An antibody at this site faced a mixed chemical surface: short helices and loops in which arginines and exposed backbone groups lay beside small hydrophobic patches. It had to satisfy the polar groups while covering the nonpolar ones. The target was a zinc-ribbon domain-containing protein from Pseudomonas protegens. All structures and binding effects described here were inferred by computation, not observed.

Target sequence: MRSNIKAMKNMARARGGDCLSKEYVDSATKLQWQCSIGHTWYAIPHSITQGRWCPECSFLAKCRNEQKRRRYL

Starting antibody Fv: VH: EVQLLESGPGLVKPSQTLSLTCTVSGGSISSRGVRWSWIRQHPGKGLEWIGYIYYNRLTYYNPSLKSRVAMSVDTSKNQFSLTLSSVTAADTAVYYCARLGRFNTGFDIWGQGTLVTVSS VL: DIQMTQSPSSLSASVGDRVTIACRASQSIHKFLNWYQQKPGKAPKLLIYAASRLQSGVPSRFSGSGSGTDFTLTISSVRPEDFATYFCQQSFNVLFTFGQGTKVDIK

Structure prediction before any mutation:
Amino acid sequence: MRSNIKAMKNMARARGGDCLSKEYVDSATKLQWQCSIGHTWYAIPHSITQGRWCPECSFLAKCRNEQKRRRYL
Amino acid sequence: EVQLLESGPGLVKPSQTLSLTCTVSGGSISSRGVRWSWIRQHPGKGLEWIGYIYYNRLTYYNPSLKSRVAMSVDTSKNQFSLTLSSVTAADTAVYYCARLGRFNTGFDIWGQGTLVTVSS
Amino acid sequence: DIQMTQSPSSLSASVGDRVTIACRASQSIHKFLNWYQQKPGKAPKLLIYAASRLQSGVPSRFSGSGSGTDFTLTISSVRPEDFATYFCQQSFNVLFTFGQGTKVDIK
Repeated sequence: MRSNIKAMKNMARARGGDCLSKEYVDSATKLQWQCSIGHTWYAIPHSITQGRWCPECSFLAKCRNEQKRRRYL
Repeated sequence: EVQLLESGPGLVKPSQTLSLTCTVSGGSISSRGVRWSWIRQHPGKGLEWIGYIYYNRLTYYNPSLKSRVAMSVDTSKNQFSLTLSSVTAADTAVYYCARLGRFNTGFDIWGQGTLVTVSS
Repeated sequence: DIQMTQSPSSLSASVGDRVTIACRASQSIHKFLNWYQQKPGKAPKLLIYAASRLQSGVPSRFSGSGSGTDFTLTISSVRPEDFATYFCQQSFNVLFTFGQGTKVDIK
């Protein structure tokens, strides 16, 4: 078993958030995630492993940084 | 401009507790989304992450140090702190405080570092 | 734990040379890879985050590339102030881990 709920939590904690779910099933079963400023959302582990993160923070960064798309807050 | 400065004793005896404080200036320790971290560098060796703390006191520690380490925040003094108990010579290192930027932007601000020597 | 291995451990270069430093992760870390520069007696300085994004204030002669397990830091034309030790660091998982460093010396 390469992935488990602890691995999901450790990945989220690297980004300043957490994984709020209690159990990992597989890479295509949605978990609940939380970002560093408290937004929560549901996403499959695969998309998080691919580099997707908080959609609300991504929206805010896109609106504020259109000319500076390479730079992140 | 945000700046970090480590303070604390440079010499600690074996079995005692190492205590360090990082003072944040030019910005607020309560800045949302950032994390406050300690990182150490052993003589002639690489860097080892110790842990991070949020302004709300939520912490995560390096598992190899978890039983001996504690971190805290004092928002009124704009400071965060590290204690490491039961030290040995293996804990001799330069200790840095650092800010972990919001999202995945790395450790973008570092203190100057303070050498802590564990010796009889 | 994710182990980060740099190569070479040290190298010598002349001013104007192209310098390339490699970093390999023990598992895929996507693009969650940062690069730091450290001069003697000084703290590390962030150069690159997210594998290829240049930190503000860092000269454009520095660049990063790679994803997955294999990453490269490149200095296109080395300057006297670039002689230092360079570290990679993964930000994919807590526990954060660093490479052992690559010392770049003047030839």

Binder residues are marked HC (heavy chain) or LC (light chain) and numbered sequentially along each chain, without an antibody numbering scheme. Unmarked residues belong to the target. Each mutant was compared with the parent sequence, meaning the best design up to that point.

## HC R35T and LC N93R

Together, HC R35T and LC N93R severely compromised predicted affinity. In CDR-H1, HC R35 had hydrogen-bonded to the backbone of R13 and A14, while LC N93 in CDR-L3 had bonded to that of M11. The mutant had no reliable pose. Threonine probably lacked the reach, but either swap could have been responsible.

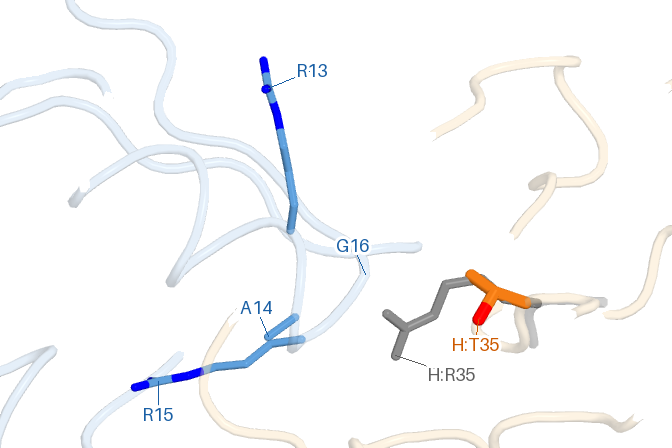
HC R35T is overlaid on the parent pose near R13, A14, R15 and G16, with the old side chain gray, the new one orange and target residues blue. These views use one predicted model apiece and draw its polar contacts as dashes; only those that persist from model to model count as bonds in the text.

## HC G33L and LC R53W

HC G33L with LC R53W rendered the modelled binder less sticky. HC G33 in CDR-H1 had grazed S36 and I37, and LC R53 in CDR-L2 had no consistent contact. The mutant could not be placed confidently; leucine may have crowded the loop.

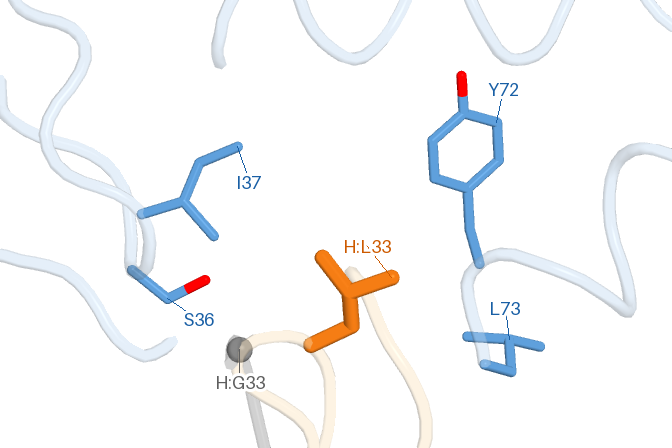
HC G33L is shown with S36, I37, Y72 and L73.

## HC G33T and HC Y60K

The mutant combining HC G33T and HC Y60K was expected to bind far more weakly than the parent sequence. HC Y60 in CDR-H2 had rested against R13 and hydrogen-bonded to it. No dependable pose emerged. Lysine might have repelled that arginine, although the loss of glycine could also have mattered.

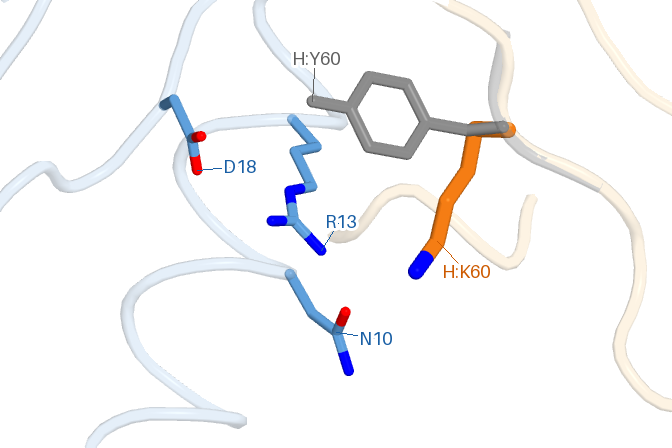
HC Y60K is overlaid on the parent pose near N10, R13 and D18.

## LC F92T

LC F92T, on its own, sharply worsened predicted binding. The CDR-L3 phenylalanine had lain against M11, and the mutant's placement was uncertain. Methionine pairs well with aromatic rings, and small, polar threonine probably covered it poorly.

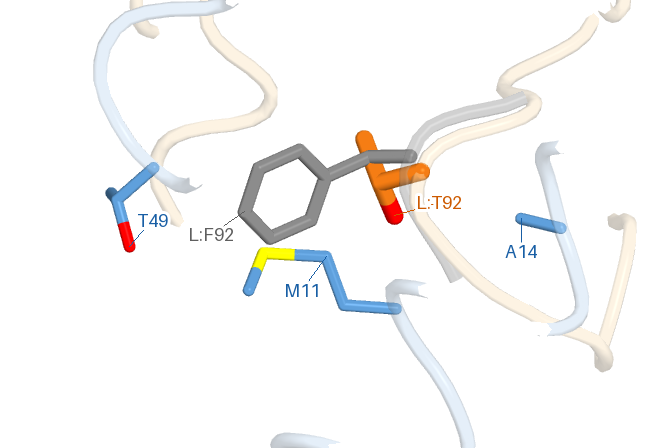
LC F92T is overlaid on the parent pose near M11, A14 and T49.

## HC Y52W

For HC Y52W, computed affinity was heavily compromised. This CDR-H2 tyrosine had hydrogen-bonded to the R13 backbone. No convincing complex was found for the mutant, perhaps because tryptophan was bulkier and lacked the hydroxyl.

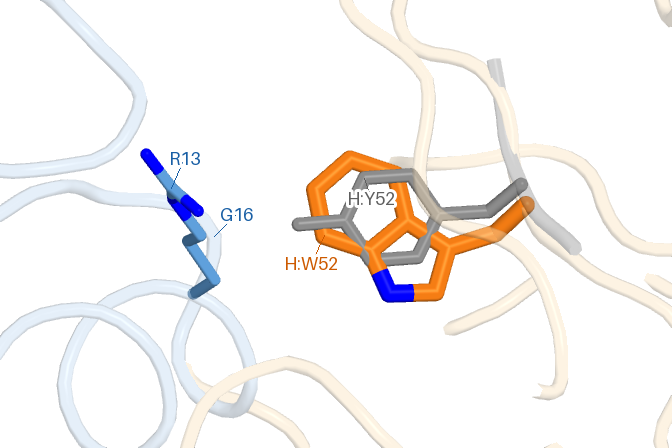
HC Y52W is overlaid on the parent pose near R13 and G16.

## HC Y60R

The HC Y60R swap reduced predicted affinity. It replaced the tyrosine's ring and hydrogen bond at R13 with a positive charge, and left no trustworthy pose. Two neighboring arginines may have repelled each other.

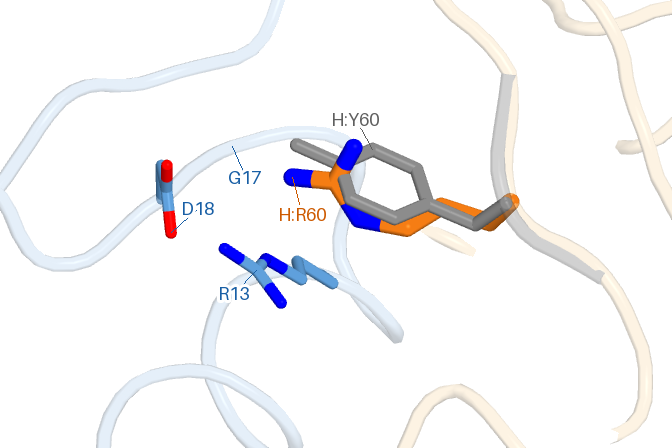
HC Y60R is overlaid on the parent pose near R13, G17 and D18.

## HC Y54V

HC Y54V left the modelled binder about as sticky as before. The CDR-H2 tyrosine had bonded to the G16 backbone and leaned on S36, whereas valine only brushed them. HC R35 also lost its bond to the R13 backbone. New contacts apparently compensated: HC Y52 bonded to the G16 backbone, the HC G33 backbone bonded to S36, and HC R32 met I37. The swap was not kept.

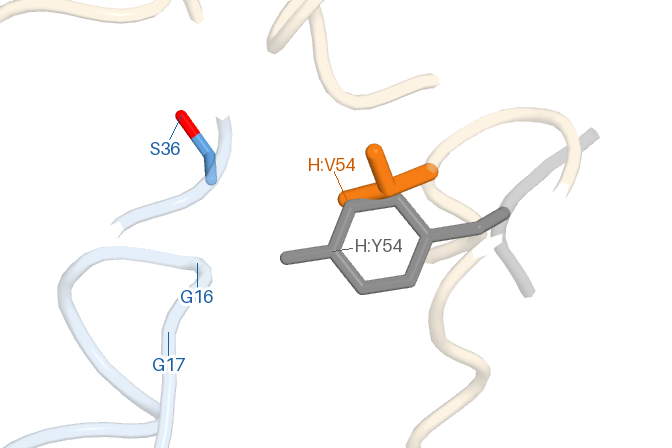
HC Y54V is shown with G16, G17 and S36.

## HC Y60F

The HC Y60F mutant was expected to bind more weakly than the parent sequence. It retained the ring that had faced R13 but lacked the hydroxyl, and its pose was unreliable. With the arginine result, this suggested that a neutral hydrogen-bonding group mattered here in this parent sequence.

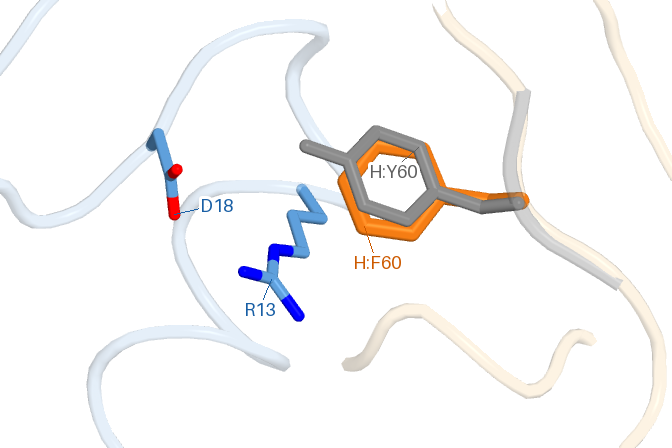
HC Y60F is overlaid on the parent pose near R13 and D18.

## HC Y52W, LC Y49K, LC S91A and LC F96Y

Combining HC Y52W, LC Y49K, LC S91A and LC F96Y greatly worsened predicted binding. In CDR-L3, LC F96 had packed against A14 and LC S91 had skimmed it; framework residue LC Y49 had no regular partner. No firm pose resulted. HC Y52W had been very damaging alone, so the other swaps could not be judged.

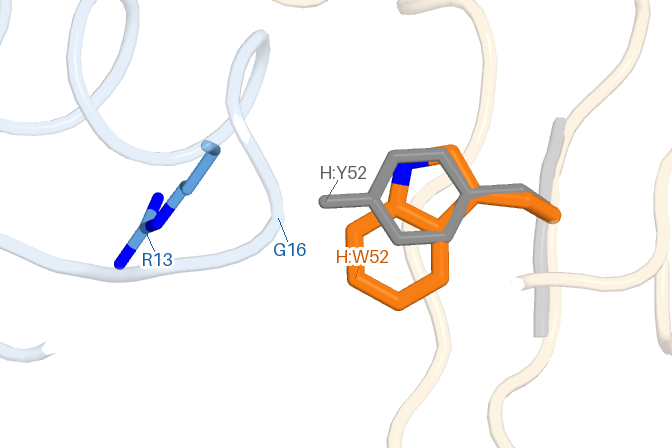
HC Y52W is overlaid on the parent pose beside R13 and G16.

## LC F32W

With LC F32W, computed affinity was essentially unaltered. Tryptophan covered R15 and G51 just as the CDR-L1 phenylalanine had, and HC R32 picked up I37. The larger ring seemed to fit without adding much, and was not kept.

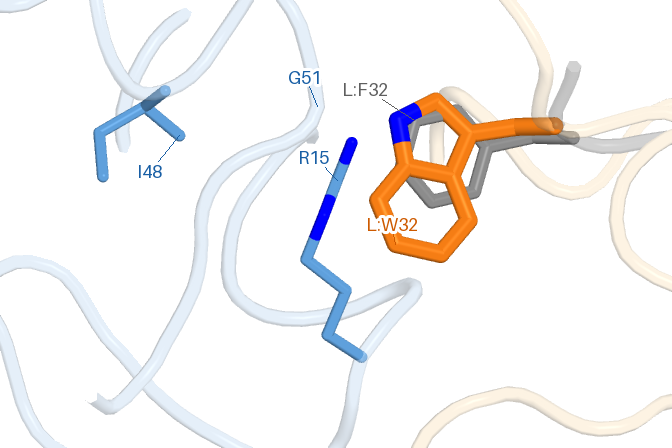
LC F32W is shown with R15, I48 and G51.

## HC F103Y, HC N104Q, HC T105E and LC Y49M

The swaps HC F103Y, HC N104Q, HC T105E and LC Y49M severely compromised predicted affinity. In CDR-H3, HC F103 had sat against C57 and L73, and HC N104 against R15; the other two positions had no stable contact. The mutant lacked a credible pose. A bulkier, more polar loop may have fitted badly, but no swap was tested alone.

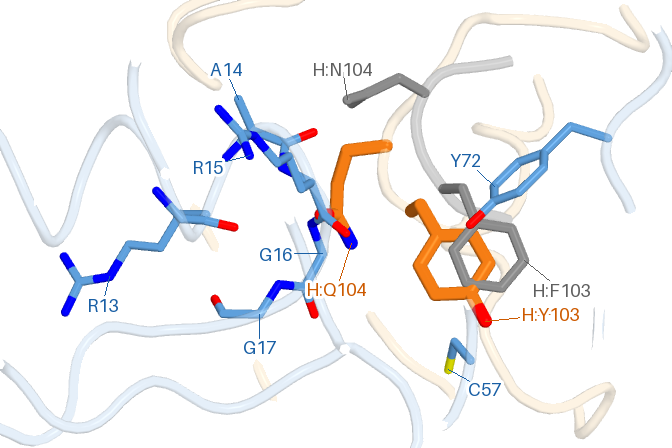
HC F103Y and HC N104Q are overlaid on the parent pose near R15, C57 and Y72.

## HC F103L, HC N104G, HC T105P and LC K31R

HC F103L, HC N104G, HC T105P and LC K31R together made the modelled binder stickier. HC L103 now met Y72 instead of C57 and L73, HC G104 gave up R15 and grazed R71, and HC P105 stayed clear of the target. In CDR-L1, LC R31 gained a faint touch on L73.

Elsewhere, HC R32 reached I37, LC F92 reached T49 and LC V94 packed against N10. Glycine and proline may have reshaped CDR-H3 and let the other loops settle closer, though no single swap could be credited. This mutant became the parent sequence.

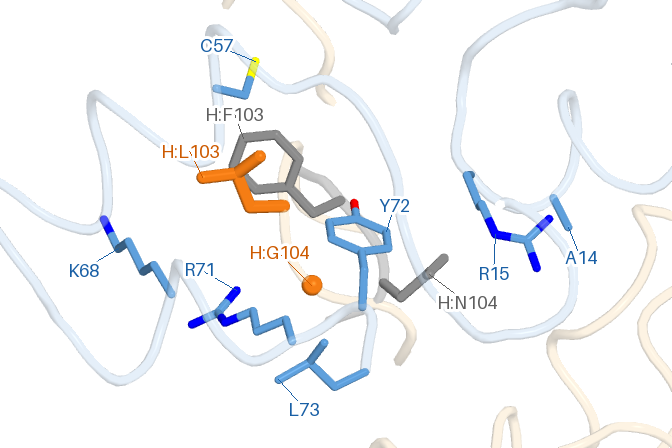
HC F103L and HC N104G are shown with R15, C57, R71, Y72 and L73.

## LC H30Y

The LC H30Y mutant was expected to bind more strongly than the parent sequence. The CDR-L1 histidine had touched T49 and hydrogen-bonded to Q50, while tyrosine kept only the T49 contact. LC F32 moved from G51 to T49, which LC F92 released. The larger ring may have covered T49 better, but the contacts did not clearly explain the gain. The swap was carried forward.

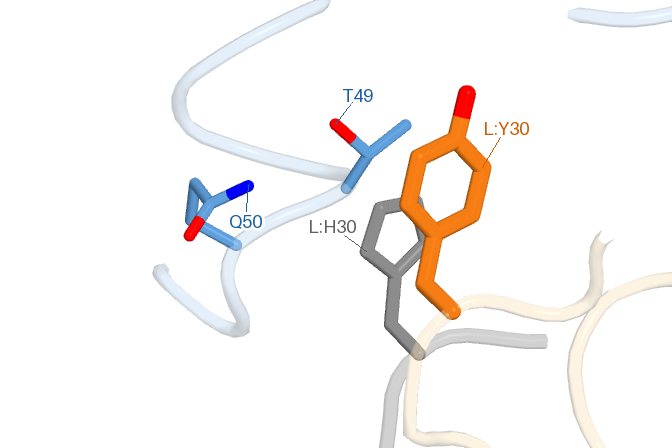
LC H30Y is shown with T49 and Q50.

## HC R102Q

HC R102Q had little effect on predicted binding. Both side chains packed against I37 from CDR-H3, suggesting that this contact needed an aliphatic stretch more than a charge. The parent sequence kept its arginine.

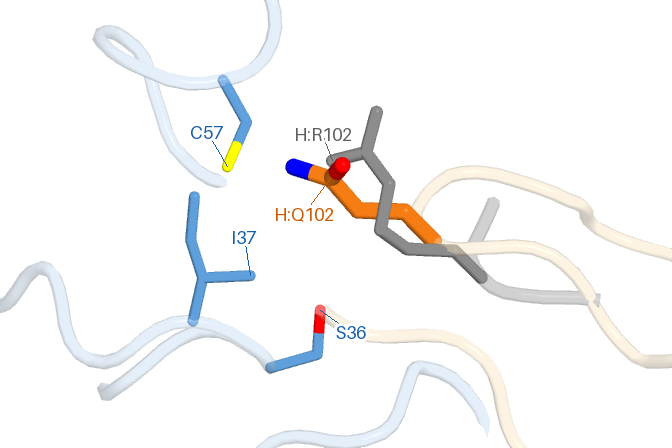
HC R102Q is shown with S36, I37 and C57.

## HC N56G, LC Y30H, LC F32Q and LC N93G

For HC N56G with LC Y30H, LC F32Q and LC N93G, computed affinity was heavily compromised. LC Y30 and LC F32 had both covered T49, with the latter also on R15. LC N93 had touched N10, and HC N56 in CDR-H2 had no lasting contact. The pose became uncertain. Reversing the earlier tyrosine gain and making LC position 32 polar were plausible causes, though not separable from the glycines.

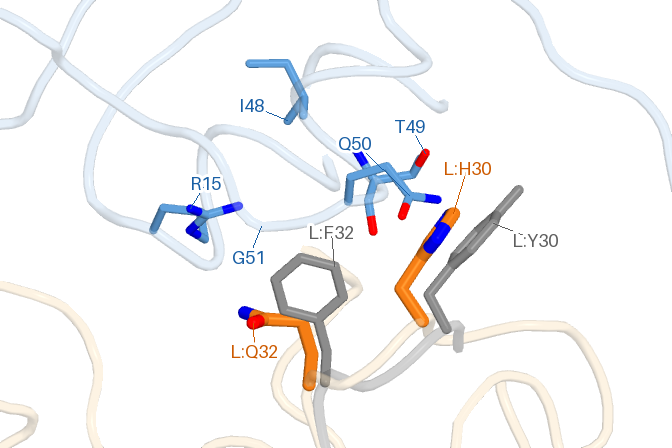
LC F32Q and LC Y30H are overlaid on the parent pose near R15, T49, Q50 and G51.

## HC R35E

The HC R35E swap drastically lowered predicted affinity. In this parent sequence, the arginine had bonded to the A14 backbone and lain against G16. The mutant could not be positioned reliably. Backbone carbonyls at a helix end favor hydrogen-bond donors and positive charge, so glutamate probably suited the spot poorly, despite the target's nearby arginines. Threonine had likewise lacked a long, positive donor.

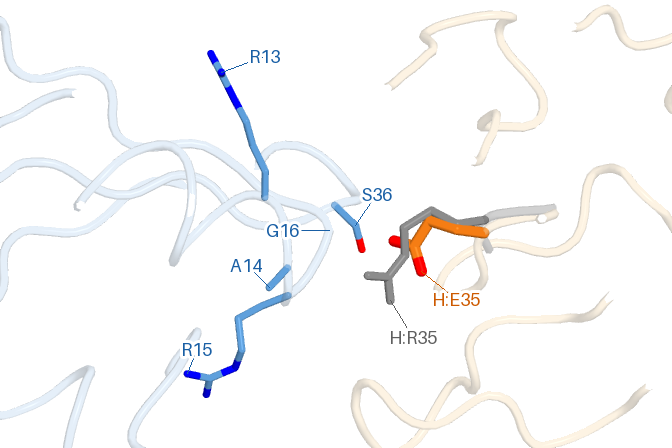
HC R35E is overlaid on the parent pose near R13, A14, R15 and G16.

## LC F32L and LC V94P

LC F32L with LC V94P rendered the modelled binder stickier. Leucine kept T49 and traded R15 for M11, a good hydrophobic match. In CDR-L3, proline retained valine's packing on N10, R13 and A14 but, having no amide hydrogen, lost the backbone bond to N10.

HC R35 gained packing on R15 and a bond to its backbone, and HC R102 reached C57. Meanwhile HC Y52 and HC Y60 lost their bonds to R13, and HC Y54 its packing on G16. Better nonpolar fit and a stiffer loop may have outweighed those losses. Both swaps were kept, without either being tested alone.

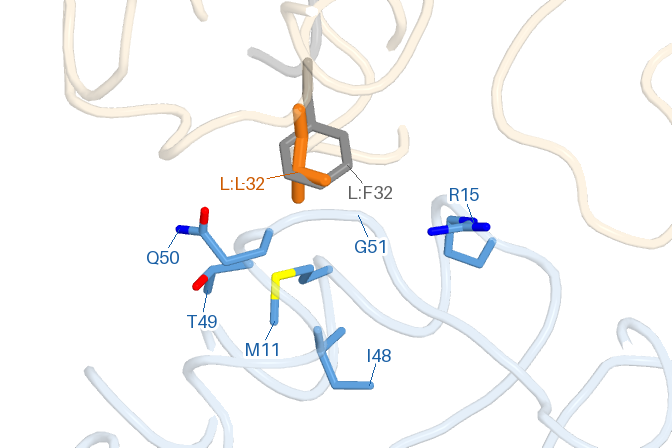
LC F32L is shown with M11, R15, T49 and G51.

## The final design and the target's preferences

This last mutant was the best overall, predicted to bind far better than the start, with moderate confidence in its interface. It carried HC F103L, N104G and T105P, and LC H30Y, K31R, F32L and V94P.

Final sequence: VH: EVQLLESGPGLVKPSQTLSLTCTVSGGSISSRGVRWSWIRQHPGKGLEWIGYIYYNRLTYYNPSLKSRVAMSVDTSKNQFSLTLSSVTAADTAVYYCARLGRLGPGFDIWGQGTLVTVSS VL: DIQMTQSPSSLSASVGDRVTIACRASQSIYRLLNWYQQKPGKAPKLLIYAASRLQSGVPSRFSGSGSGTDFTLTISSVRPEDFATYFCQQSFNPLFTFGQGTKVDIK

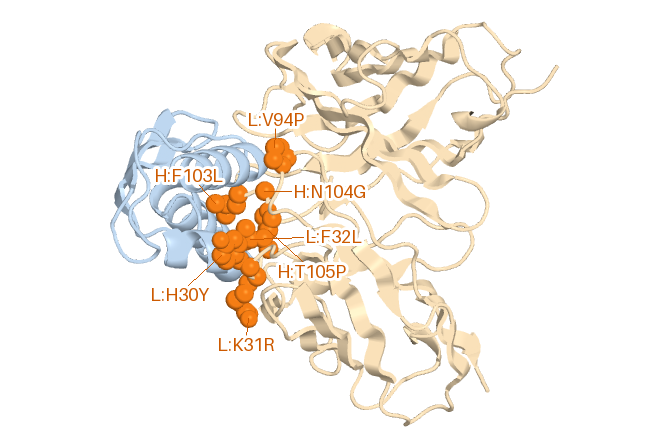
The final complex is shown with the target pale blue, the binder pale orange and side chains that differ from the start as orange spheres.

The predictions favored a long, positive donor at HC R35 for the backbone of A14 and R15. They also favored nonpolar cover along the helices: LC F92 and LC L32 on M11, LC P94 and LC F96 on A14, and LC Y30 and LC L32 on T49. LC R31 added bonds to Q50 and the T49 backbone. On the heavy-chain side, HC R32 and HC R102 flanked I37, while HC L103 packed against C57 and S58 and bonded to R15 through its backbone. HC positions 54 and 102 tolerated valine and glutamine, respectively.

The predictions argued against an acid at HC 35, a small polar residue at LC 92 and tryptophan at HC 52. Tyrosine was also preferred over arginine or phenylalanine at HC 60, although that was tested only before its bond to R13 disappeared. Overall, they favored donors for the exposed backbone, surrounded by close-fitting hydrophobic side chains.